Mutations in an antibody Fv modelled against a bacterial GspH domain

A tryptophan on a helix is the most distinctive residue of this site on the target, a bacterial general secretion pathway GspH domain-containing protein. The binder was an antibody Fv with a heavy chain (HC) and a light chain (LC). All structures and binding changes described here were computed, and none was measured.

Target sequence: MTGIDRFICAAAQVQMCIENDSCYTASAWELNVPDFVVIDLDKKVVSTTKASGLNRSTTFTSVSKSNGTLFLQGVEAGRAFSFVIDEATGRMTVAVARDGITVNVFGACTATNI

Starting binder: VH: QVQLQQSDAELVKPGASVKISCKASGYTFTSPIMHWAKQKPEQGLEWIGYIFVSSGNSKYNEKFKGKATLTADKSSSTAYMQLNSLTSEDSAVYFCKRFPPDHWGQGTTLTVSS VL: DIQMTQSPASLSVSVGETVTITCRASENIGYGMAWYQQKQGKSPQLLVYAISKLADGVPSRFSGSGSGTQYSLKINSLQSEDFGSYYCQHNSFMTATFGGGTRLEIK

Predicted complex (target, then binder):
């Protein structure tokens, strides 16, 4: 997906870690994680799909690229998030931090205009 | 079959403390979060707080800090809620609720005599 | 903390009517909207989770919808067993705030 400005990303594994506790595998909905997000690099926006009905959208505070890797940062509803996406493979890792917990999302992205 | 069996109704005097129990069966007690809620007669539900039963980590609705103390005993698969400095405003039905997945205890009626 | 404002507080309706109950959150809650039914003297029973997903065994006449801060529970073709109290909840792993409730009564 190298050179693509808009793409869709799917969550494949979701995990939550709790301060002074274990990590737990959970369903996306249990941790308020969308099953799919749409990333628009021109607008610097991550949004939910129309099919989900969630109607959520957030502007990235930082978008950068280094050696074929995208780094996207933002804040939403008391959560800081960081996306790392490999443009060649589409592999995605997301780290989300908030008070006393982290949420880790592993998944992949693909072009929406194939 | 999942069961959350709560302790029997309590009649107590103002100023006393009470400890309500919630015994779990039919699932691994150490996996889920246990929530607690309050319902006064003919009124809505109020969330009190939760406890991670494996670690003892807990968090409270600000309204109930100092009023409620949540604990758990893994060996007996039992969660507890202690209510302190009881007043007539504490008279209510109290529920334990696991999450995830969602399941409720039968409720424990507390009457603070006046 | 997130506030949940539920309306109406009560409804008097007839069997066969369509009912809509609304809930407003003080901020965007994402998937975190659930709806419960409670019969008098019983524990609450989950109807809808993640905004619009029906819990197991819930009839298709129930539906949830909404986004952002505005959410609704709709009951099409009300049945006699549907009378009771209904609650919205911001149901997340770490927080569970309830709306004030709606009592649904037979007219």

Numbering is sequential along each chain and follows no antibody scheme. Binder residues carry HC or LC, and unprefixed residues belong to the target. At the start, the tryptophan, Trp29, lay against HC Phe99 and LC Tyr31, Tyr49 and Ala50, while CDR-H2 met the stretch from Ile18 to Tyr24. Each trial was made on the running best, initially the starting design, and compared with it.

Trial 1 combined HC Ser55→Arg + HC Pro100→Arg + LC Tyr31→Thr. The serine had hydrogen-bonded to Asp21 and the proline had rested on Glu30. The tyrosine had covered Trp29, Val33, Pro34 and Leu54, with hydrogen bonds to Asn32 and the Asp35 backbone. Introducing these mutations decreased the predicted affinity, and they were dropped. The variant could not be placed reliably on the target, and no single mutation could be blamed.

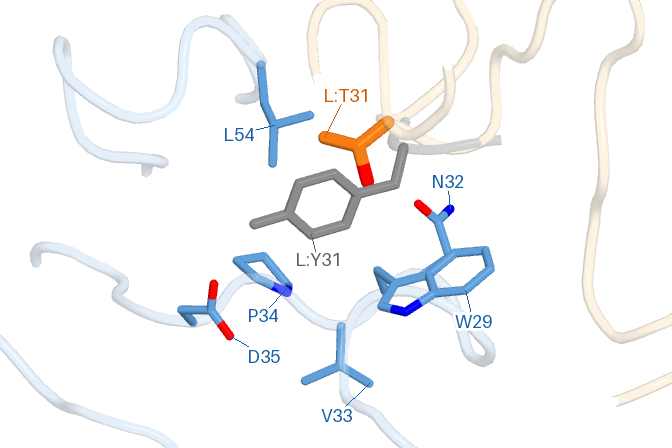
LC Tyr31→Thr overlaid on the starting complex near Trp29, Val33 and Leu54, with the old side chain gray, the new one orange and target residues blue. The close-ups each come from a single predicted structure, whose polar contacts are dashed; the text counts only contacts that most of the models share.

Trial 2 tested HC Ser55→Ile alone, removing the CDR-H2 hydroxyl that bonded to Asp21. The variant showed reduced binding in the model and was set aside. Its position on the target was uncertain, but a bulky hydrocarbon plausibly made a poor neighbor for the carboxylate.

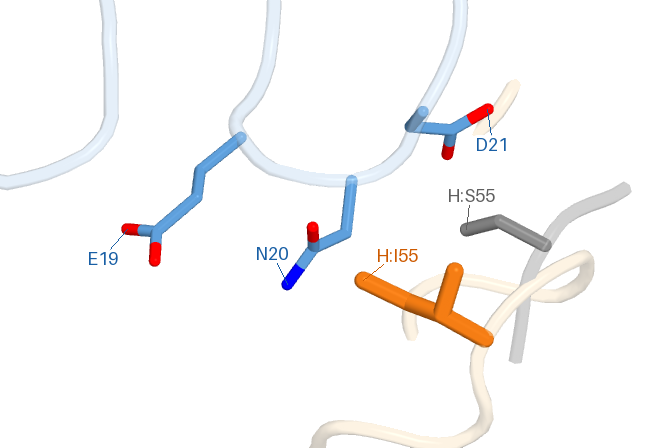
HC Ser55→Ile beside Glu19, Asn20 and Asp21.

Trial 3 made HC Ser54→Asp at the adjacent serine, which had hydrogen-bonded to Asp21 and Tyr24. Per the model, this impaired recognition of the target, and the serine stayed. No dependable binding geometry emerged, although repulsion between the new carboxylate and Asp21 was a likely cause.

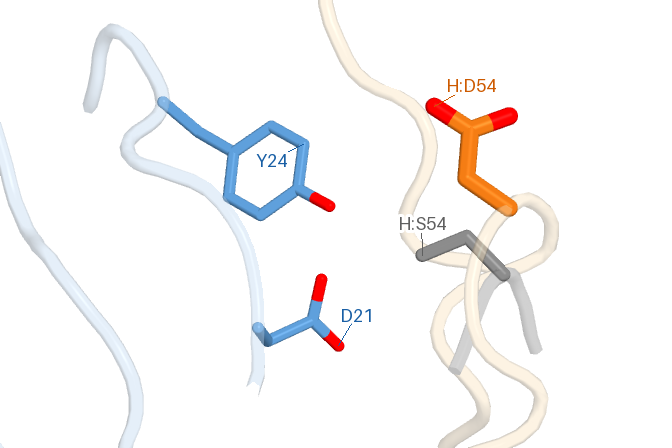
HC Ser54→Asp beside Asp21 and Tyr24.

Trial 4 introduced LC Gly32→Leu + LC Phe93→Ile + LC Met94→Glu. The glycine, in CDR-L1, had only grazed Asn32. In CDR-L3, the phenylalanine had lain against Met16, Glu30 and Leu31, and the methionine against Ile101. The variant behaved as an improved binder in the prediction and became the running best. LC Leu32 now packed against Asn32, LC Ile93 retained Met16 and Leu31, and LC Glu94 formed a salt bridge with Arg98 while still touching Ile101. The added packing and charge pair may have outweighed the loss of the bond from HC Ser54 to Tyr24, though their shares were not separated.

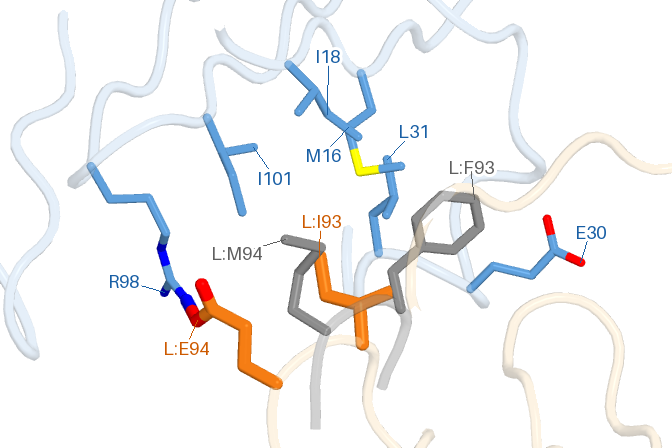
LC Phe93→Ile + LC Met94→Glu with Met16, Leu31, Arg98 and Ile101.

Trial 5 tested LC Gly30→Glu at a CDR-L1 position that only brushed Asn32, Leu54 and Arg56. Swapping in glutamate was predicted to leave a much weaker binder, so it was not kept. The model gave no trustworthy placement. Despite the nearby arginine, the side chain may have been too long for the space.

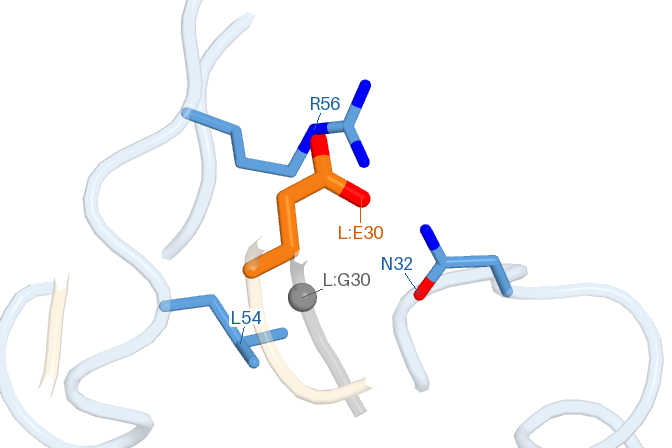
LC Gly30→Glu overlaid on the earlier complex near Asn32, Leu54 and Arg56.

Trial 6 combined HC Asn57→Lys + HC Pro101→Gly + LC Gly30→Asp. The asparagine by then barely reached Glu19, the CDR-H3 proline had no lasting target contact, and the glycine still skimmed Asn32, Leu54 and Arg56. Introducing the set increased the predicted affinity, and it was carried forward. HC Lys57 paired with Asp99, the HC Gly101 backbone hydrogen-bonded to Glu30, and LC Asp30 hydrogen-bonded to Asn32. HC Phe99 traded Trp29 for Met16 and Leu31, and HC Ile33 gained Ile18, while HC Pro100 left Glu30 and LC Tyr31 lost its bond to Asn32. Glycine can donate a backbone hydrogen bond that proline cannot, and aspartate may have fitted where the longer glutamate had not, but neither effect was isolated.

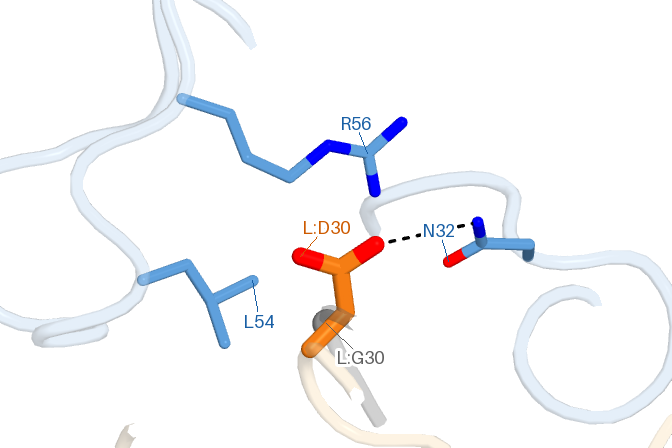
LC Gly30→Asp with Asn32, Leu54 and Arg56.

Trial 7 made HC Lys57→Glu + LC Asn91→Val + LC Ile93→Tyr. The lysine had paired with Asp99, the asparagine had touched Trp29, and the isoleucine had nestled among Met16, Leu31 and Ile101. This variant showed sharply reduced predicted binding and was discarded. LC Val91 still met Trp29, but HC Glu57 had no stable partner, LC Tyr93 kept only Ile101, and HC Phe52 lost Ile101. Charge reversal near Asp99 and poorer hydrophobic packing were both plausible causes.

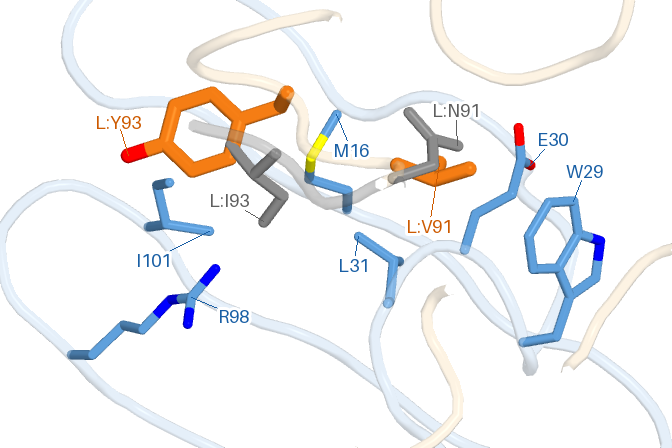
LC Ile93→Tyr + LC Asn91→Val with Met16, Trp29, Leu31 and Ile101.

Trial 8 tested LC Tyr31→Gln. The tyrosine had been hydrogen-bonding to the backbone of Ala28 and Val33 and lying against Trp29, Asn32, Val33 and Leu54. Per the model, glutamine enhanced recognition, and this variant became the running best. LC Gln31 bonded to the backbone of Trp29 and Val33 and still packed against Trp29, Asn32 and Leu54, while LC Leu32 gained Glu30. A slim, flexible amide, able to both donate and accept hydrogen bonds, probably suited this exposed backbone better than a rigid ring.

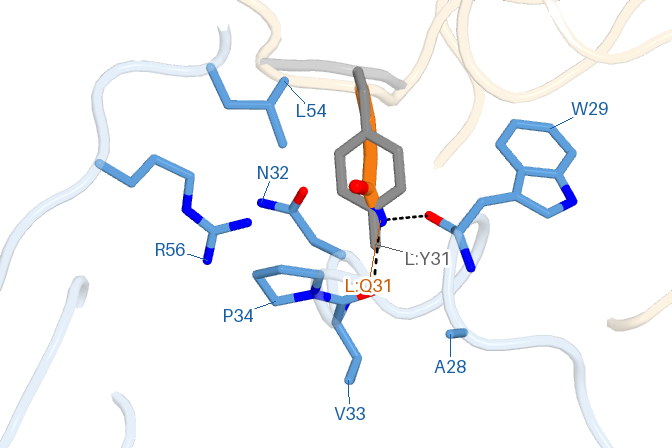
LC Tyr31→Gln with Trp29, Asn32, Val33 and Leu54.

Trial 9 introduced HC Phe29→Ala + HC Ser55→Thr + LC Met33→Leu. Neither HC residue had a persistent target contact at this stage, and the methionine only grazed Trp29. In the prediction the variant behaved as a binder roughly equivalent to the running best, which was retained. HC Ala29 stayed clear of the target, HC Thr55 brushed Glu19 and Asn20, and LC Leu33 grazed Trp29, suggesting that all were peripheral in this design.

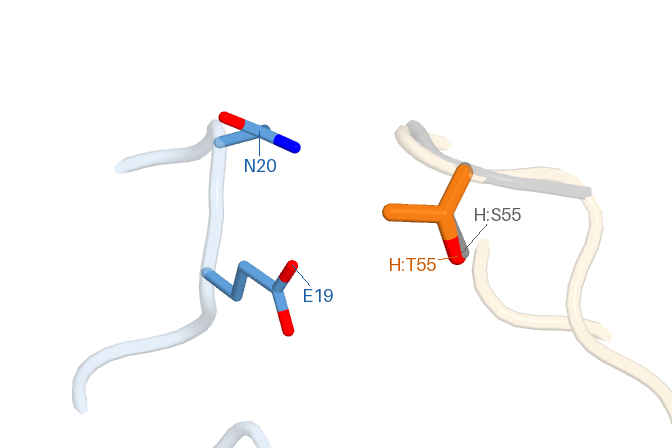
HC Ser55→Thr beside Glu19 and Asn20.

Trial 10 combined HC Phe52→Ile + LC Met33→Leu + LC Asn91→Val. The phenylalanine had spanned Ile18 and Ile101, while the methionine lay lightly, and the asparagine more fully, against Trp29. Swapping these in was expected to leave a far weaker binder, and they were rejected. HC Ile52 hardly reached Ile18, and LC Val91 touched Trp29 and Glu30. LC Asp30 lost Asn32 and LC Gln31 lost its bond to the Trp29 backbone, so the combination may have displaced CDR-L1.

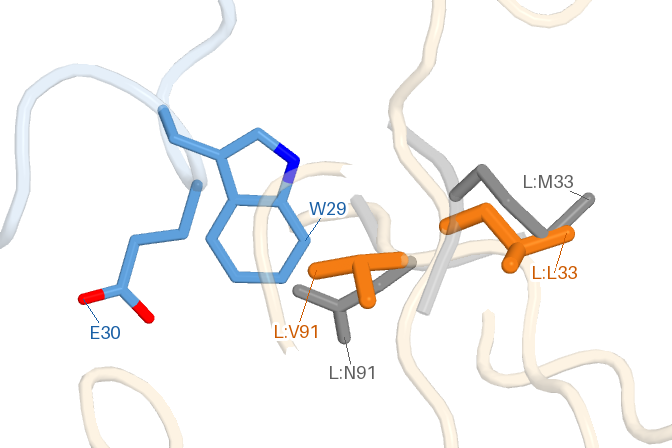
LC Asn91→Val + LC Met33→Leu with Trp29 and Glu30.

Trial 11 made LC Ile51→Tyr in CDR-L2, where the isoleucine had only skimmed Leu54. Introducing tyrosine greatly decreased the predicted affinity, and it was not adopted. The ring barely met Ser52. LC Gln31 let go of Trp29 and bonded to the Ser52 backbone, and LC Asp30 no longer packed against Asn32. The larger residue apparently pushed the neighboring CDR-L1 out of position.

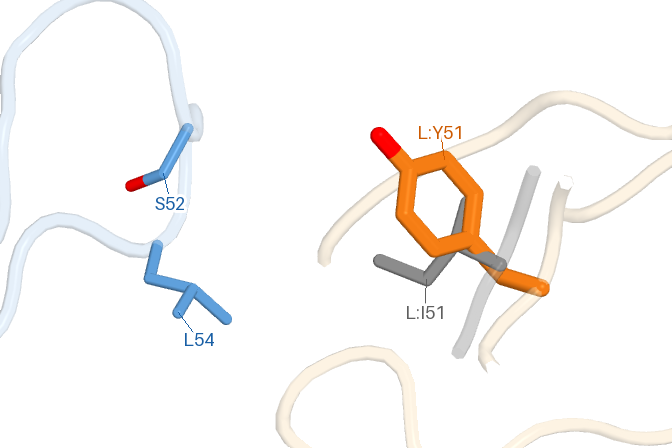
LC Ile51→Tyr with Ser52 and Leu54.

Trial 12 tested HC Met34→Val + HC Phe52→Ile + LC Asn91→Val. The methionine had no regular target contact, the phenylalanine lay on Ile18 and Ile101, and the asparagine on Trp29. The variant showed essentially unchanged binding in the model, and the running best stood. HC Val34 made no lasting contact, HC Ile52 again barely reached Ile18, and LC Val91 kept Trp29. CDR-L1 retained its contacts this time. The mutations shared with trial 10 were thus tolerable in some settings, though the contacts did not reveal why the third mutation mattered.

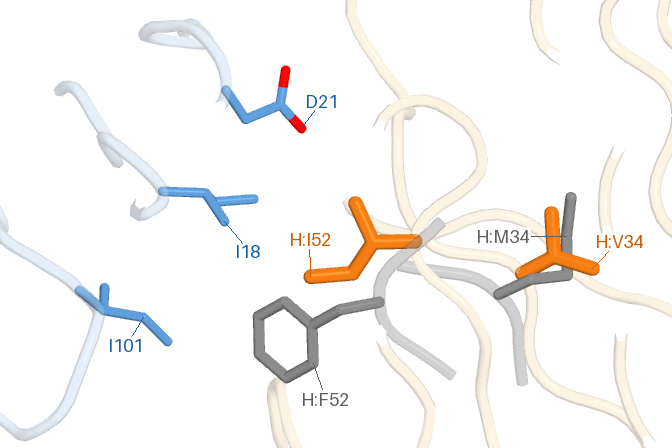
HC Phe52→Ile + HC Met34→Val with Ile18, Asp21 and Ile101.

Trial 13 made HC Gly101→Asn, at the residue whose backbone bonded to Glu30. Per the model, recognition remained about the same, and the glycine was kept. Asparagine preserved that bond and added another to the Thr25 backbone, while LC Gln31 lost its bond to Trp29. Gain and loss may have cancelled.

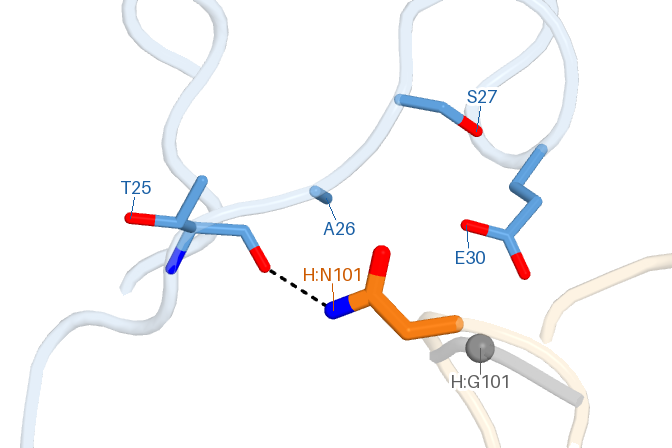
HC Gly101→Asn with Thr25, Ala26 and Glu30.

Trial 14 introduced LC Asp30→Gly + LC Leu32→Gly + LC Glu94→Gln. The aspartate had bonded to Asn32, the leucine had covered Trp29, Glu30 and Asn32, and the glutamate had paired with Arg98. The variant behaved as a compromised binder in the prediction and was dropped. Both glycines made only glancing contacts, neutral LC Gln94 barely touched Arg98, and LC Gln31 lost its bond to Trp29. Lost packing and the lost charge pair could each have contributed.

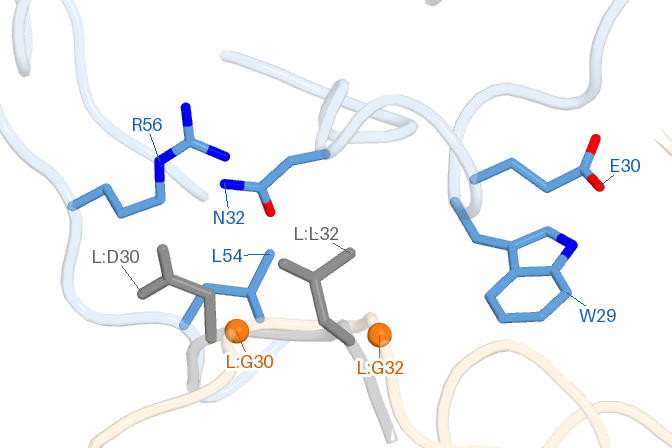
LC Asp30→Gly + LC Leu32→Gly with Trp29, Glu30 and Asn32.

Trial 15 combined HC Thr30→Ser + HC Phe99→Tyr + HC Gly101→Tyr. The threonine had touched Tyr24, the phenylalanine had sat against Met16, Glu30 and Leu31, and the glycine had bonded to Glu30. Swapping these in was computed to leave a much weaker binder, so none was kept. With no reliable complex to inspect, crowding of CDR-H3 by the added hydroxyl and ring remained a conjecture.

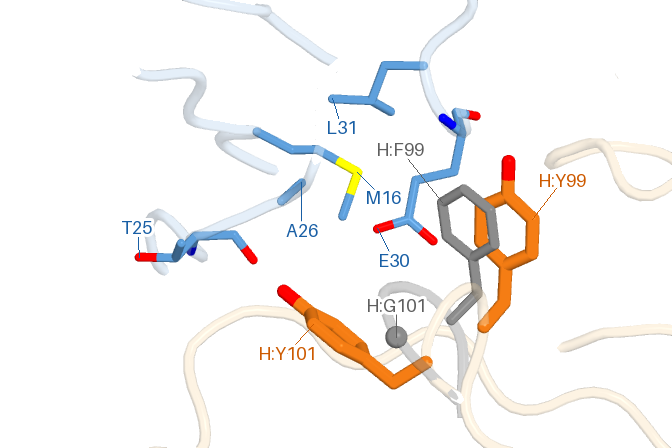
HC Phe99→Tyr + HC Gly101→Tyr overlaid on the earlier complex near Met16, Glu30 and Leu31.

Trial 16 tested LC Leu32→Tyr, replacing the side chain that lay across Trp29, Glu30 and Asn32. Introducing it strongly decreased the predicted affinity, and leucine remained. LC Tyr32 touched Trp29, Asn32 and Leu54 and made a backbone hydrogen bond to Asn32, while LC Leu46 gained Trp29 and LC Ile51 gained Gly53. However, the tyrosine missed Glu30, LC Asp30 lost Asn32, and HC Pro100 lost Met16. The ring was probably too large to fit without rearranging its neighbors.

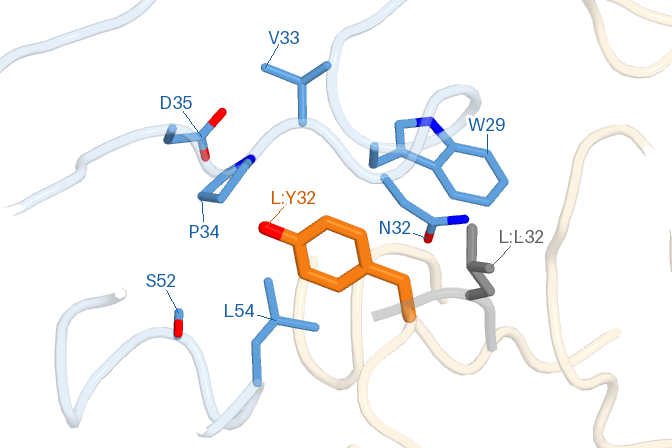
LC Leu32→Tyr with Trp29, Asn32 and Leu54.

Trial 17 made HC Phe52→Ile + LC Leu32→Ser + LC Glu94→Gln. The old residues had, respectively, spanned Ile18 and Ile101, covered Trp29, Glu30 and Asn32, and paired with Arg98. The variant showed greatly reduced predicted binding and was discarded. The Fv shifted on the target, with HC Ile52 against Ile18 and Asp21, LC Ser32 bonded to the Trp29 backbone, and LC Gln94 on Ile101. HC Ser54 regained Tyr24 but stopped packing against Asp21, HC Pro100 lost Met16, and LC Gln31 lost its bond to Trp29. Removing leucine packing and the salt bridge together may again have loosened the interface.

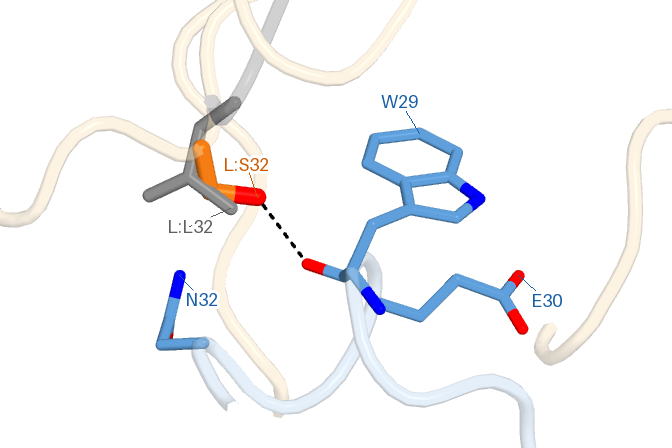
LC Leu32→Ser with Trp29, Glu30 and Asn32.

The best design overall came from trial 8 and carried HC Asn57→Lys + HC Pro101→Gly + LC Gly30→Asp + LC Tyr31→Gln + LC Gly32→Leu + LC Phe93→Ile + LC Met94→Glu. It was predicted to bind far better than the starting design, with a confidently modelled interface.

Final binder: VH: QVQLQQSDAELVKPGASVKISCKASGYTFTSPIMHWAKQKPEQGLEWIGYIFVSSGKSKYNEKFKGKATLTADKSSSTAYMQLNSLTSEDSAVYFCKRFPGDHWGQGTTLTVSS VL: DIQMTQSPASLSVSVGETVTITCRASENIDQLMAWYQQKQGKSPQLLVYAISKLADGVPSRFSGSGSGTQYSLKINSLQSEDFGSYYCQHNSIETATFGGGTRLEIK

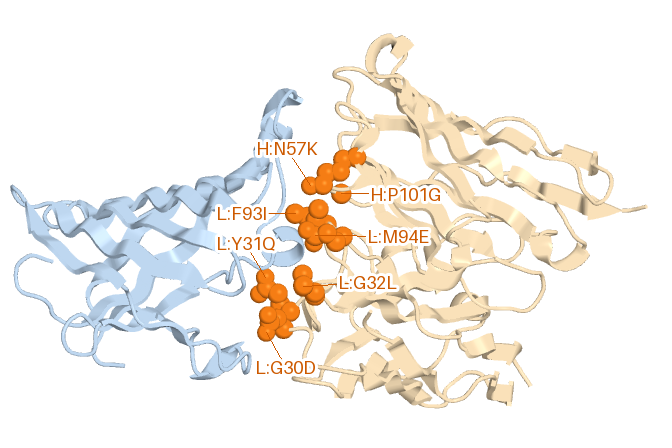
The whole final complex, with the target pale blue, the binder pale orange and side chains that differ from the start as orange spheres.

The predictions favored enclosing Trp29 with LC Gln31, Leu32, Ala34, Tyr49, Ala50 and Asn91. In CDR-L1 they favored a short acid at position 30 for Asn32, a flexible amide at 31 for the target backbone, and a medium aliphatic side chain at 32. Only the glutamine's benefit was shown in isolation.

On the hydrophobic surface of Met16, Ile18, Leu31 and Ile101, the favored partners were nonpolar: HC Ile33, Phe52, Phe99 and Pro100, and LC Ile93, although HC Phe52 was replaceable in one combination. Glu30 took a backbone hydrogen bond from glycine or asparagine at HC 101, and Asp21 was best met by a small, uncharged serine at HC 54. Complementary charges completed the site, with LC Glu94 facing Arg98 and LC Lys53 facing Asp35. HC Lys57 was less certain, since its pairing with Asp99 was not among the final design's main contacts.

The predictions disfavored tyrosine at LC 32 or 51, glutamate at LC 30 and, in the starting design, aspartate at HC 54 or isoleucine at HC 55. They also disfavored combinations that shrank LC Leu32 while neutralizing LC Glu94. New contacts generally failed to compensate when CDR-L1 lost its hold on Trp29 or Asn32.